The target is a HEPN domain-containing protein from Thermococcus: MNKYEEMLKKAHESLEASKTLLEKGFYAFALSRAYYTMFYCAEAILLTKGISVSKHSAVIALFGREFVKTGEVPHKFFTHLRTAFNLRQTADYSFVVDITEEEARENIRRAEEFLGFTRSYLSSKGFLEG

The starting design is a 91-residue minibinder: QPVISDEAQIAGFVQLLELMEEVKKTGGDAEAAKALIEKALEDPEFLLFAQSLSDAQLRNDVEAVLDYLGSSPEERKKYKEIFMEVYRAQQ

A model of the two together, with the target as the first chain:
Amino acid sequence: MNKYEEMLKKAHESLEASKTLLEKGFYAFALSRAYYTMFYCAEAILLTKGISVSKHSAVIALFGREFVKTGEVPHKFFTHLRTAFNLRQTADYSFVVDITEEEARENIRRAEEFLGFTRSYLSSKGFLEG
Amino acid sequence: QPVISDEAQIAGFVQLLELMEEVKKTGGDAEAAKALIEKALEDPEFLLFAQSLSDAQLRNDVEAVLDYLGSSPEERKKYKEIFMEVYRAQQ
Repeated sequence: MNKYEEMLKKAHESLEASKTLLEKGFYAFALSRAYYTMFYCAEAILLTKGISVSKHSAVIALFGREFVKTGEVPHKFFTHLRTAFNLRQTADYSFVVDITEEEARENIRRAEEFLGFTRSYLSSKGFLEG
Repeated sequence: QPVISDEAQIAGFVQLLELMEEVKKTGGDAEAAKALIEKALEDPEFLLFAQSLSDAQLRNDVEAVLDYLGSSPEERKKYKEIFMEVYRAQQ
């Protein structure tokens, strides 16, 4: 399994974890796992240009500047990644902020869409061997 | 809070990144940093981007951009507070 397939596997596992956490009523944890799904997708896309970074701030900024601003990736995926990051940060930073079921469900849906796009993108660019 | 398009959101975020690159170049000169931020907020599209975000969301974006640019925790706190001070004064 090449590195892109490993990254997609991590993204898929994170997505499935988010769905399980949603079912159990752990909405903030579900959101966090959905965010990581999108984060791993962005990391995989960045790697297609040889960009390997681990800071969340760097992933968001470089994904936006190098792939989204250029038109290579639809603008919505930047919005989805950034807003999930901000919502996760707010929930972690403020002990009184509750993530709603609706917010968790929406972010899982966005993460699933992002993963589907990422798989197609990597496949169409020749990065996947399957 | 006004709702802006996904295109406007990325354009505004990139403008914020470019602004903070220039702010970092001031080398800690608070008055120079303030002037740059005031000038940027005169751009109606950038102002609308900032207004589309809650204060918490805007603080998070400023923090993320400064962290990406390699600002120290002290610099990030300083420039974030200067940004928010200037922004709030114009609301």

The site is a mostly helical surface running from target K55 to T90. It mixes nonpolar residues, including A61, L62, V68 and F78, with basic ones, including K55, R65, K69 and R82. The binder meets it with helices 1 and 4.

All structures and binding effects here come from computer prediction, not from experiments. Each mutant is built on the running best, initially the starting design, and compared with it.

## Mutant 1

What happens with Y to F at position 68, in binder helix 4?

Prediction: Computed binding goes down. Y68 lies against target S57, A58, A61 and L62, with a backbone hydrogen bond to S57. Phenylalanine lacks only the hydroxyl, yet the mutant has no reliable placement on the target. The old contacts do not explain why.

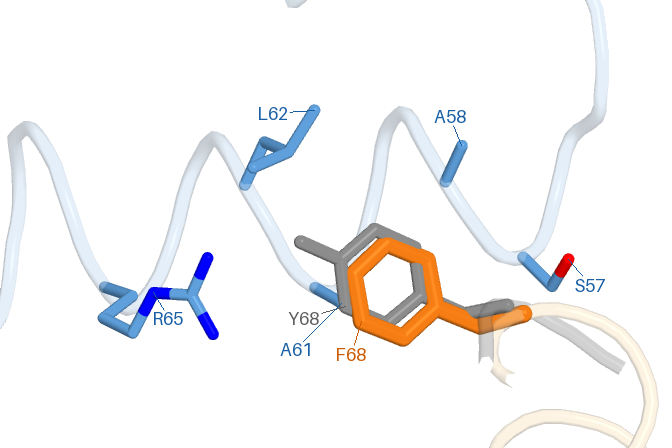
Y to F at position 68 near target S57, A58, A61 and L62, with the old side chain gray, the new one orange and the target's residues blue. These views use one predicted model apiece and draw its polar contacts as dashes; the discussion ignores those that don't recur across predictions.

## Mutant 2

What about Y to W at position 68, together with D to R at position 6 in helix 1?

Prediction: The modelled interface deteriorates, and its geometry becomes uncertain. Binder D6 touches target H75 and K76 and hydrogen-bonds to T79. Arginine could be repelled by K76, or tryptophan could crowd the patch around A58; the pair cannot separate these possibilities.

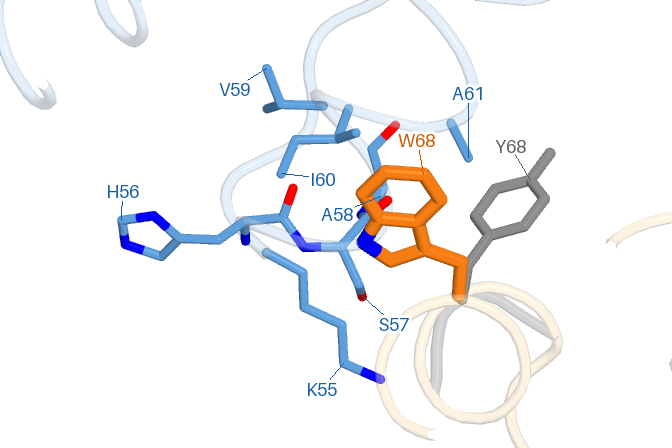
Y to W at position 68, overlaid on the earlier pose beside target K55 through A61.

## Mutant 3

How does helix 1 respond to D to G at position 6 and E to L at position 7?

Prediction: Predicted affinity is lower, with no dependable pose. Both original acids rest against target H75. Removing them sacrifices negative charge near K76, and glycine has no side chain to bond with T79; either loss may matter.

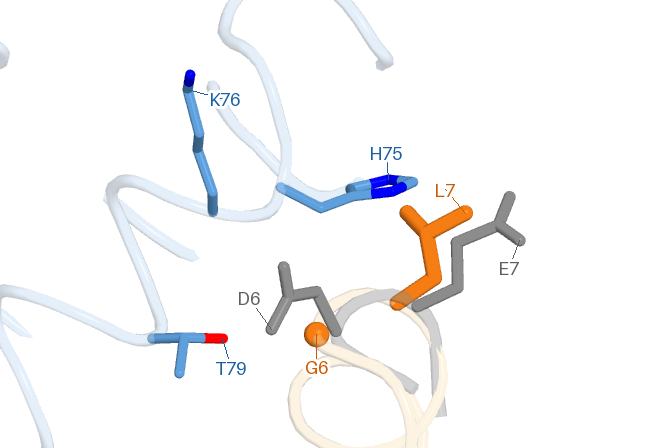
D to G at position 6 and E to L at position 7, overlaid on the earlier pose near target H75, K76 and T79.

## Mutant 4

Suppose we combine V to Y at position 14, in helix 1, with Y to H at position 68?

Prediction: This pair is expected to reduce affinity. Binder V14 only grazes target K69, whereas Y68 covers a largely nonpolar patch that may suit histidine poorly. The mutant's placement is doubtful, so we cannot tell what Y14 contributes.

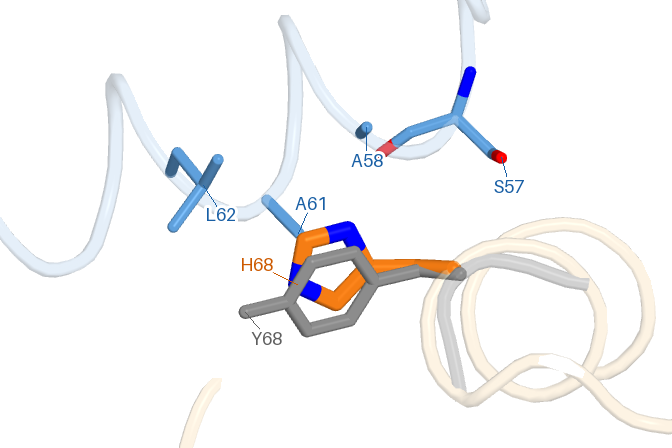
Y to H at position 68, overlaid on the earlier pose near target S57, A58, A61 and L62.

## Mutant 5

What does reversing a charge do, with D to R at position 67 in helix 4?

Prediction: Predicted binding is weaker, and no trustworthy pose emerges. Binder D67 makes a salt bridge and a backbone hydrogen bond with target K55, plus a hydrogen bond to S57. Arginine probably turns the attraction to K55 into repulsion.

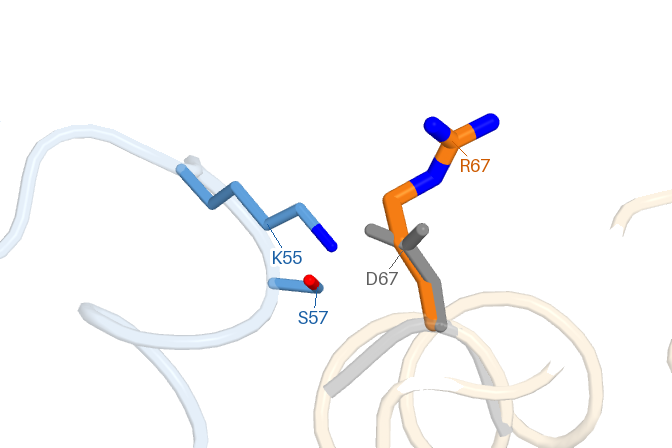
D to R at position 67, overlaid on the earlier pose near target K55 and S57.

## Mutant 6

And if we make D to Y at position 6 and D to T at position 61, in helix 4?

Prediction: Computed binding goes down, leaving the arrangement unresolved. Binder D61 forms a salt bridge with target R82 and a hydrogen bond to N86. Neutral threonine cannot keep that bridge, but D6's bond to T79 is also at stake, so the cause is ambiguous.

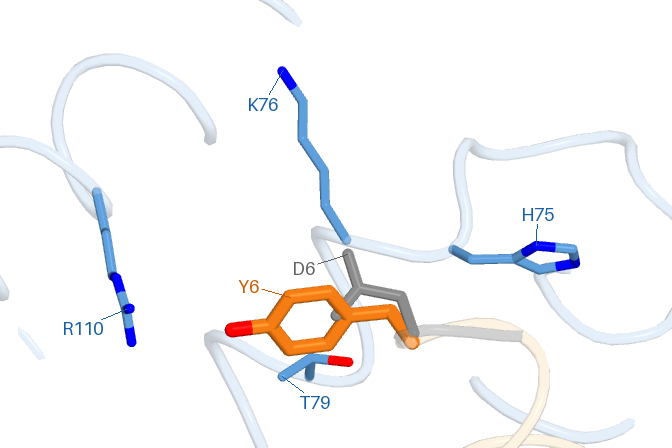
D to Y at position 6, overlaid on the earlier pose near target H75, K76, T79 and R110.

## Mutant 7

What follows from E to S at position 21, in helix 1, with D to W at position 67?

Prediction: Predicted affinity is lower, and the docking is unreliable. Binder E21 only brushes target R65, while D67 is closely tied to K55 and S57. Losing the latter salt bridge seems the likelier cause, though neither substitution is tested alone.

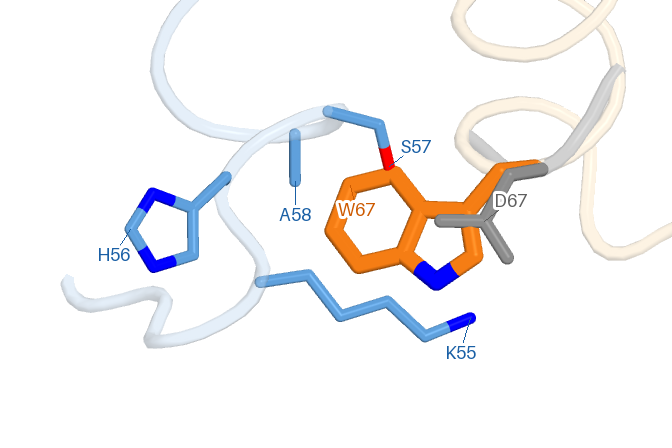
D to W at position 67, overlaid on the earlier pose beside target K55 through A58.

## Mutant 8

What does D to L at position 6 do by itself?

Prediction: The modelled interface deteriorates, with no firm placement. Leucine is fairly close to aspartate in shape, but its side chain can neither hydrogen-bond to target T79 nor complement K76. This suggests that the position needs aspartate's polar chemistry.

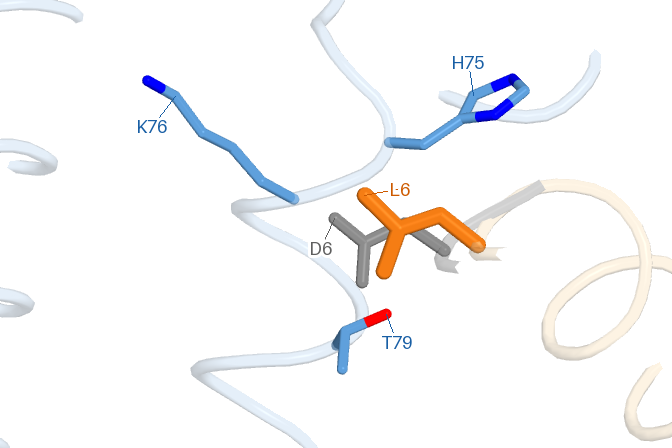
D to L at position 6 near target H75, K76 and T79.

## Mutant 9

How do Q to Y at position 9 and L to K at position 17 fare in helix 1?

Prediction: Predicted binding is weaker, and the pose is in doubt. Binder Q9 hydrogen-bonds to target R82, and L17 leans on R65. Tyrosine may disturb the first contact, while lysine would put like charges together at the second.

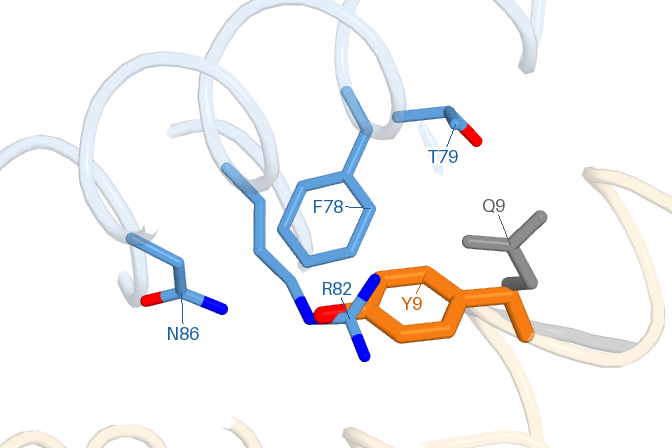
Q to Y at position 9, overlaid on the earlier pose near target F78, T79, R82 and N86.

## Mutant 10

What about Q to L at position 57, in helix 4?

Prediction: The substitution is expected to reduce affinity, and it yields no convincing pose. Binder Q57 has only a glancing contact with target N86, too little to account for the result.

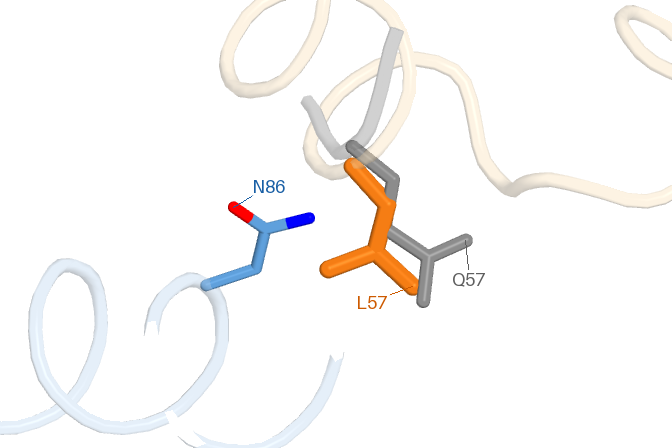
Q to L at position 57 near target N86.

## Mutant 11

What happens with V to F at position 14 and A to R at position 56, in helix 4?

Prediction: Computed binding goes up greatly, and this mutant becomes the running best. Where V14 grazed target K69, F14 nestles among A61, G64, R65, K69 and F78. R56 reaches target T90, whereas alanine had no steady partner.

Elsewhere, binder N60 settles against N86, while F13 loses contact with A61 and L17 with R65. The new ring plausibly fills an underused hollow, but the gain belongs to the pair.

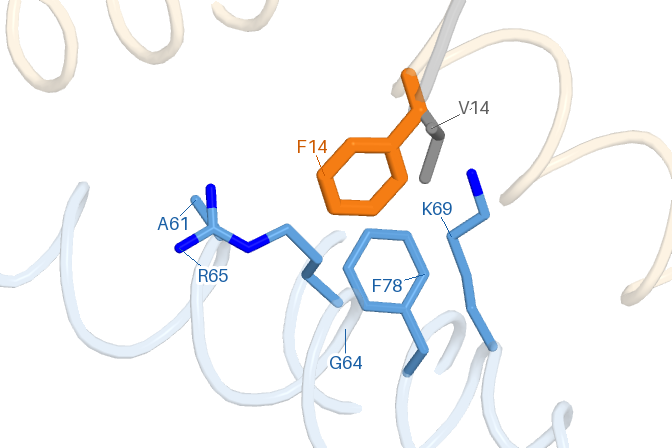
V to F at position 14 among target A61, G64, R65, K69 and F78.

## Mutant 12

Next door in helix 1, what does F to L at position 13 do?

Prediction: Predicted affinity is much lower, with no credible pose. Binder F13 rests against target F78 and R82. Leucine is also hydrophobic, but probably cannot replace a broad ring's contacts with an aromatic neighbour and an arginine.

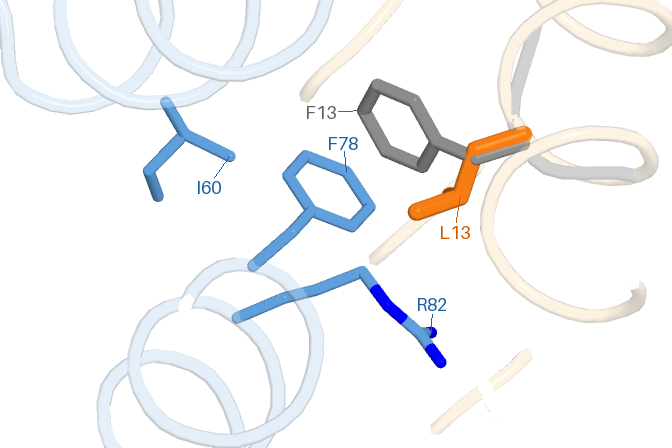
F to L at position 13, overlaid on the earlier pose near target I60, F78 and R82.

## Mutant 13

What if Y to H at position 68 is now made alone?

Prediction: The modelled interface deteriorates sharply, and the placement becomes uncertain. In the running best, Y68 keeps its original contacts and also hydrogen-bonds to target R65. The smaller, more polar histidine probably covers A58, A61 and L62 less well.

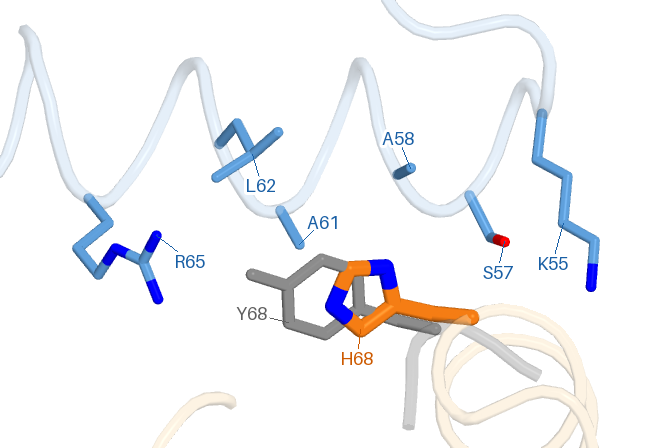
Y to H at position 68 near target S57, A58, A61, L62 and R65.

## Mutant 14

How about Q to L at position 9 with I to G at position 10, in helix 1?

Prediction: Predicted binding is weaker. L9 touches target T79 and R82 but lacks glutamine's hydrogen bond to R82. I10 contacted G64, V68, K69 and F78, whereas glycine scarcely reaches F78, and binder F14 loses A61.

New contacts, including a salt bridge from binder E18 to target K69, apparently fail to compensate. Either substitution could be responsible.

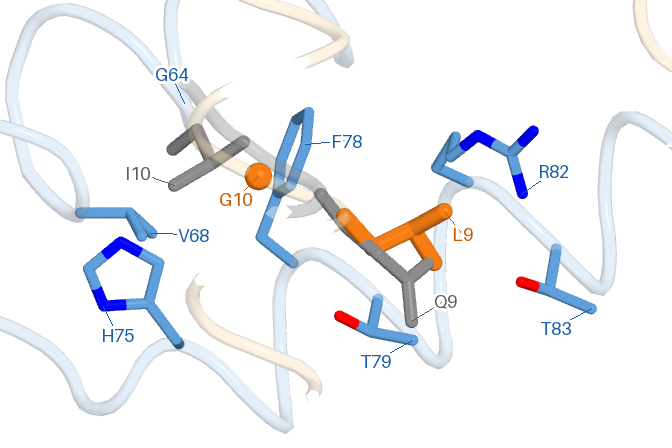
Q to L at position 9 and I to G at position 10 near target V68, F78, T79 and R82.

## Mutant 15

What results from D to M at position 6 and Q to R at position 57?

Prediction: Computed binding goes down steeply, and no reliable pose remains. Methionine gives up the side-chain chemistry that suits target K76 and T79, echoing leucine here. Arginine replaces a marginal contact with N86, and its share of the loss is unknown.

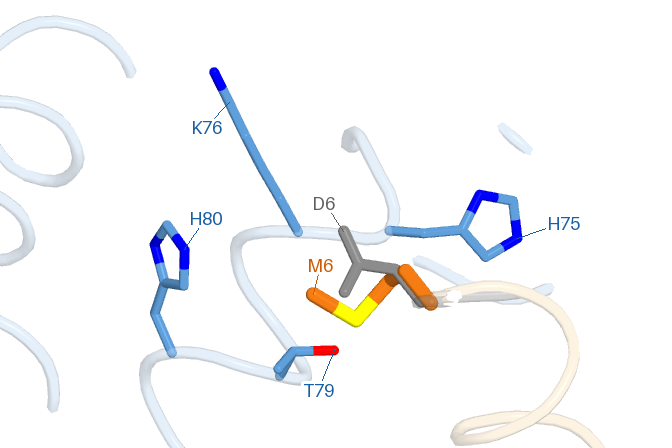
D to M at position 6, overlaid on the earlier pose near target H75, K76, T79 and H80.

## Mutant 16

Suppose we pair A to E at position 11, in helix 1, with Y to F at position 68?

Prediction: The modelled interface improves, so both substitutions enter the running best. A11 had no steady contact, but E11 forms a salt bridge with target K69. F68 loses the hydrogen bond to R65 while keeping the backbone bond to S57 and the contacts with S57, A58, A61 and L62.

Since F68 alone fared worse in the starting design, the new bridge is a tempting explanation. However, the background has changed too, so neither substitution can take the credit.

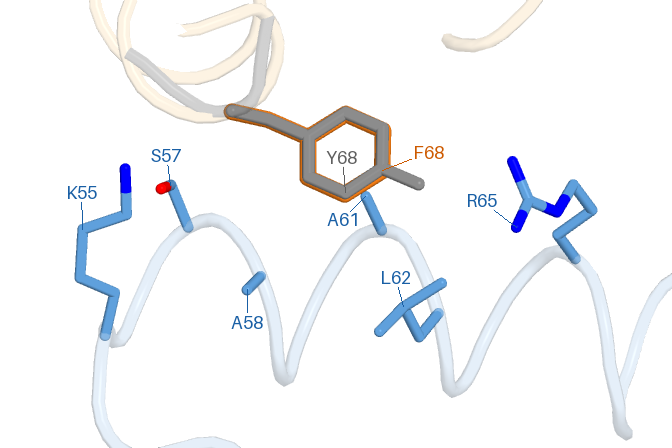
Y to F at position 68 near target S57, A58, A61, L62 and R65.

## Mutant 17

What does removing one carbon do, with I to V at position 10?

Prediction: Predicted affinity is higher, and V10 joins the running best. Valine keeps target V68 and F78, lets go of G64 and K69, and gains H75. It may fit better beside binder F14, which already covers G64 and K69, while retaining nonpolar contact that glycine lacks.

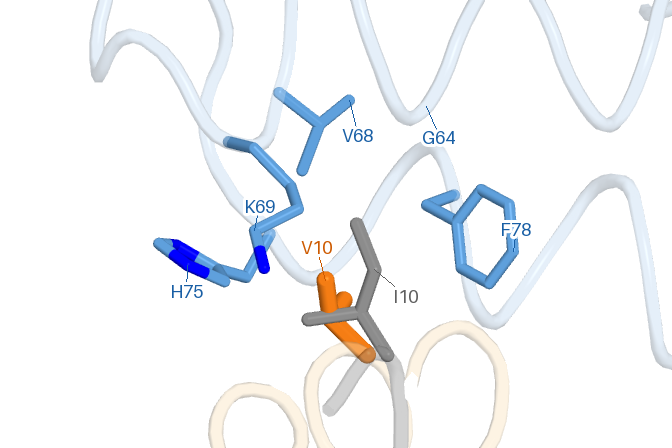
I to V at position 10 among target G64, V68, K69, H75 and F78.

## Mutant 18

How does helix 4 respond to D to M at position 61 and A to N at position 64?

Prediction: Predicted binding is far weaker, and the pose is unsettled. Methionine cannot reproduce D61's salt bridge with target R82. Binder A64 lightly touches S57 and F85, where the larger asparagine might cause crowding, so either substitution may contribute.

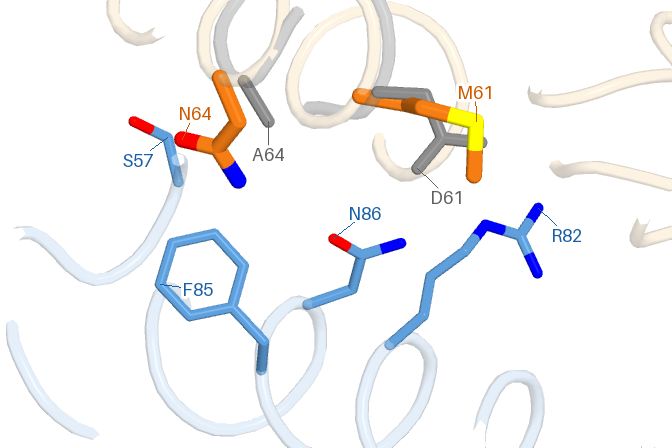
D to M at position 61 and A to N at position 64, overlaid on the earlier pose near target S57, R82, F85 and N86.

## What this target wants

The overall best is mutant 17: QPVISDEAQVEGFFQLLELMEEVKKTGGDAEAAKALIEKALEDPEFLLFAQSLSDRQLRNDVEAVLDFLGSSPEERKKYKEIFMEVYRAQQ

It differs from the start by V10, E11, F14, R56 and F68. Its predicted binding is far stronger, and its interface is modelled with confidence.

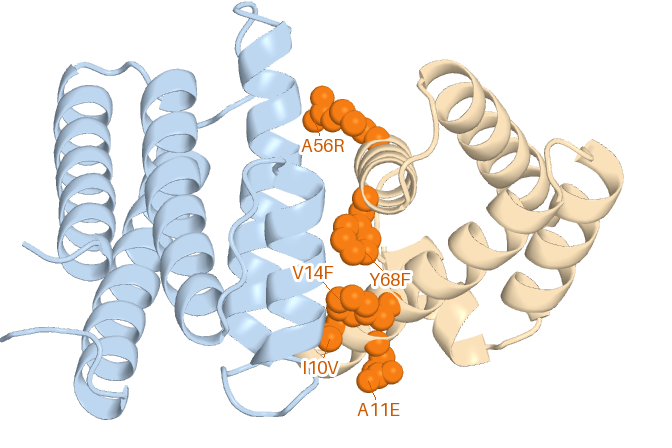
The whole final complex, with the target pale blue, the binder pale orange and the side chains that differ from the start as orange spheres.

The predictions favor a nonpolar core: binder F13 against target F78 and R82, F14 between A61 and K69, a compact V10 against V68 and H75, and a six-membered aromatic ring at position 68 over A58, A61 and L62.

Around that core, they favor acids facing the target's basic residues: D6 by K76 and T79, E11 with K69, D61 with R82, and D67 with K55. Binder Q9 and R56 add hydrogen bonds to R82 and T90. Support for Q9, E11, F14, R56 and D61 comes only from paired substitutions.

The clearest things to avoid, by these predictions, are leucine at binder positions 6, 13 or 57, arginine at 67, and histidine at 68.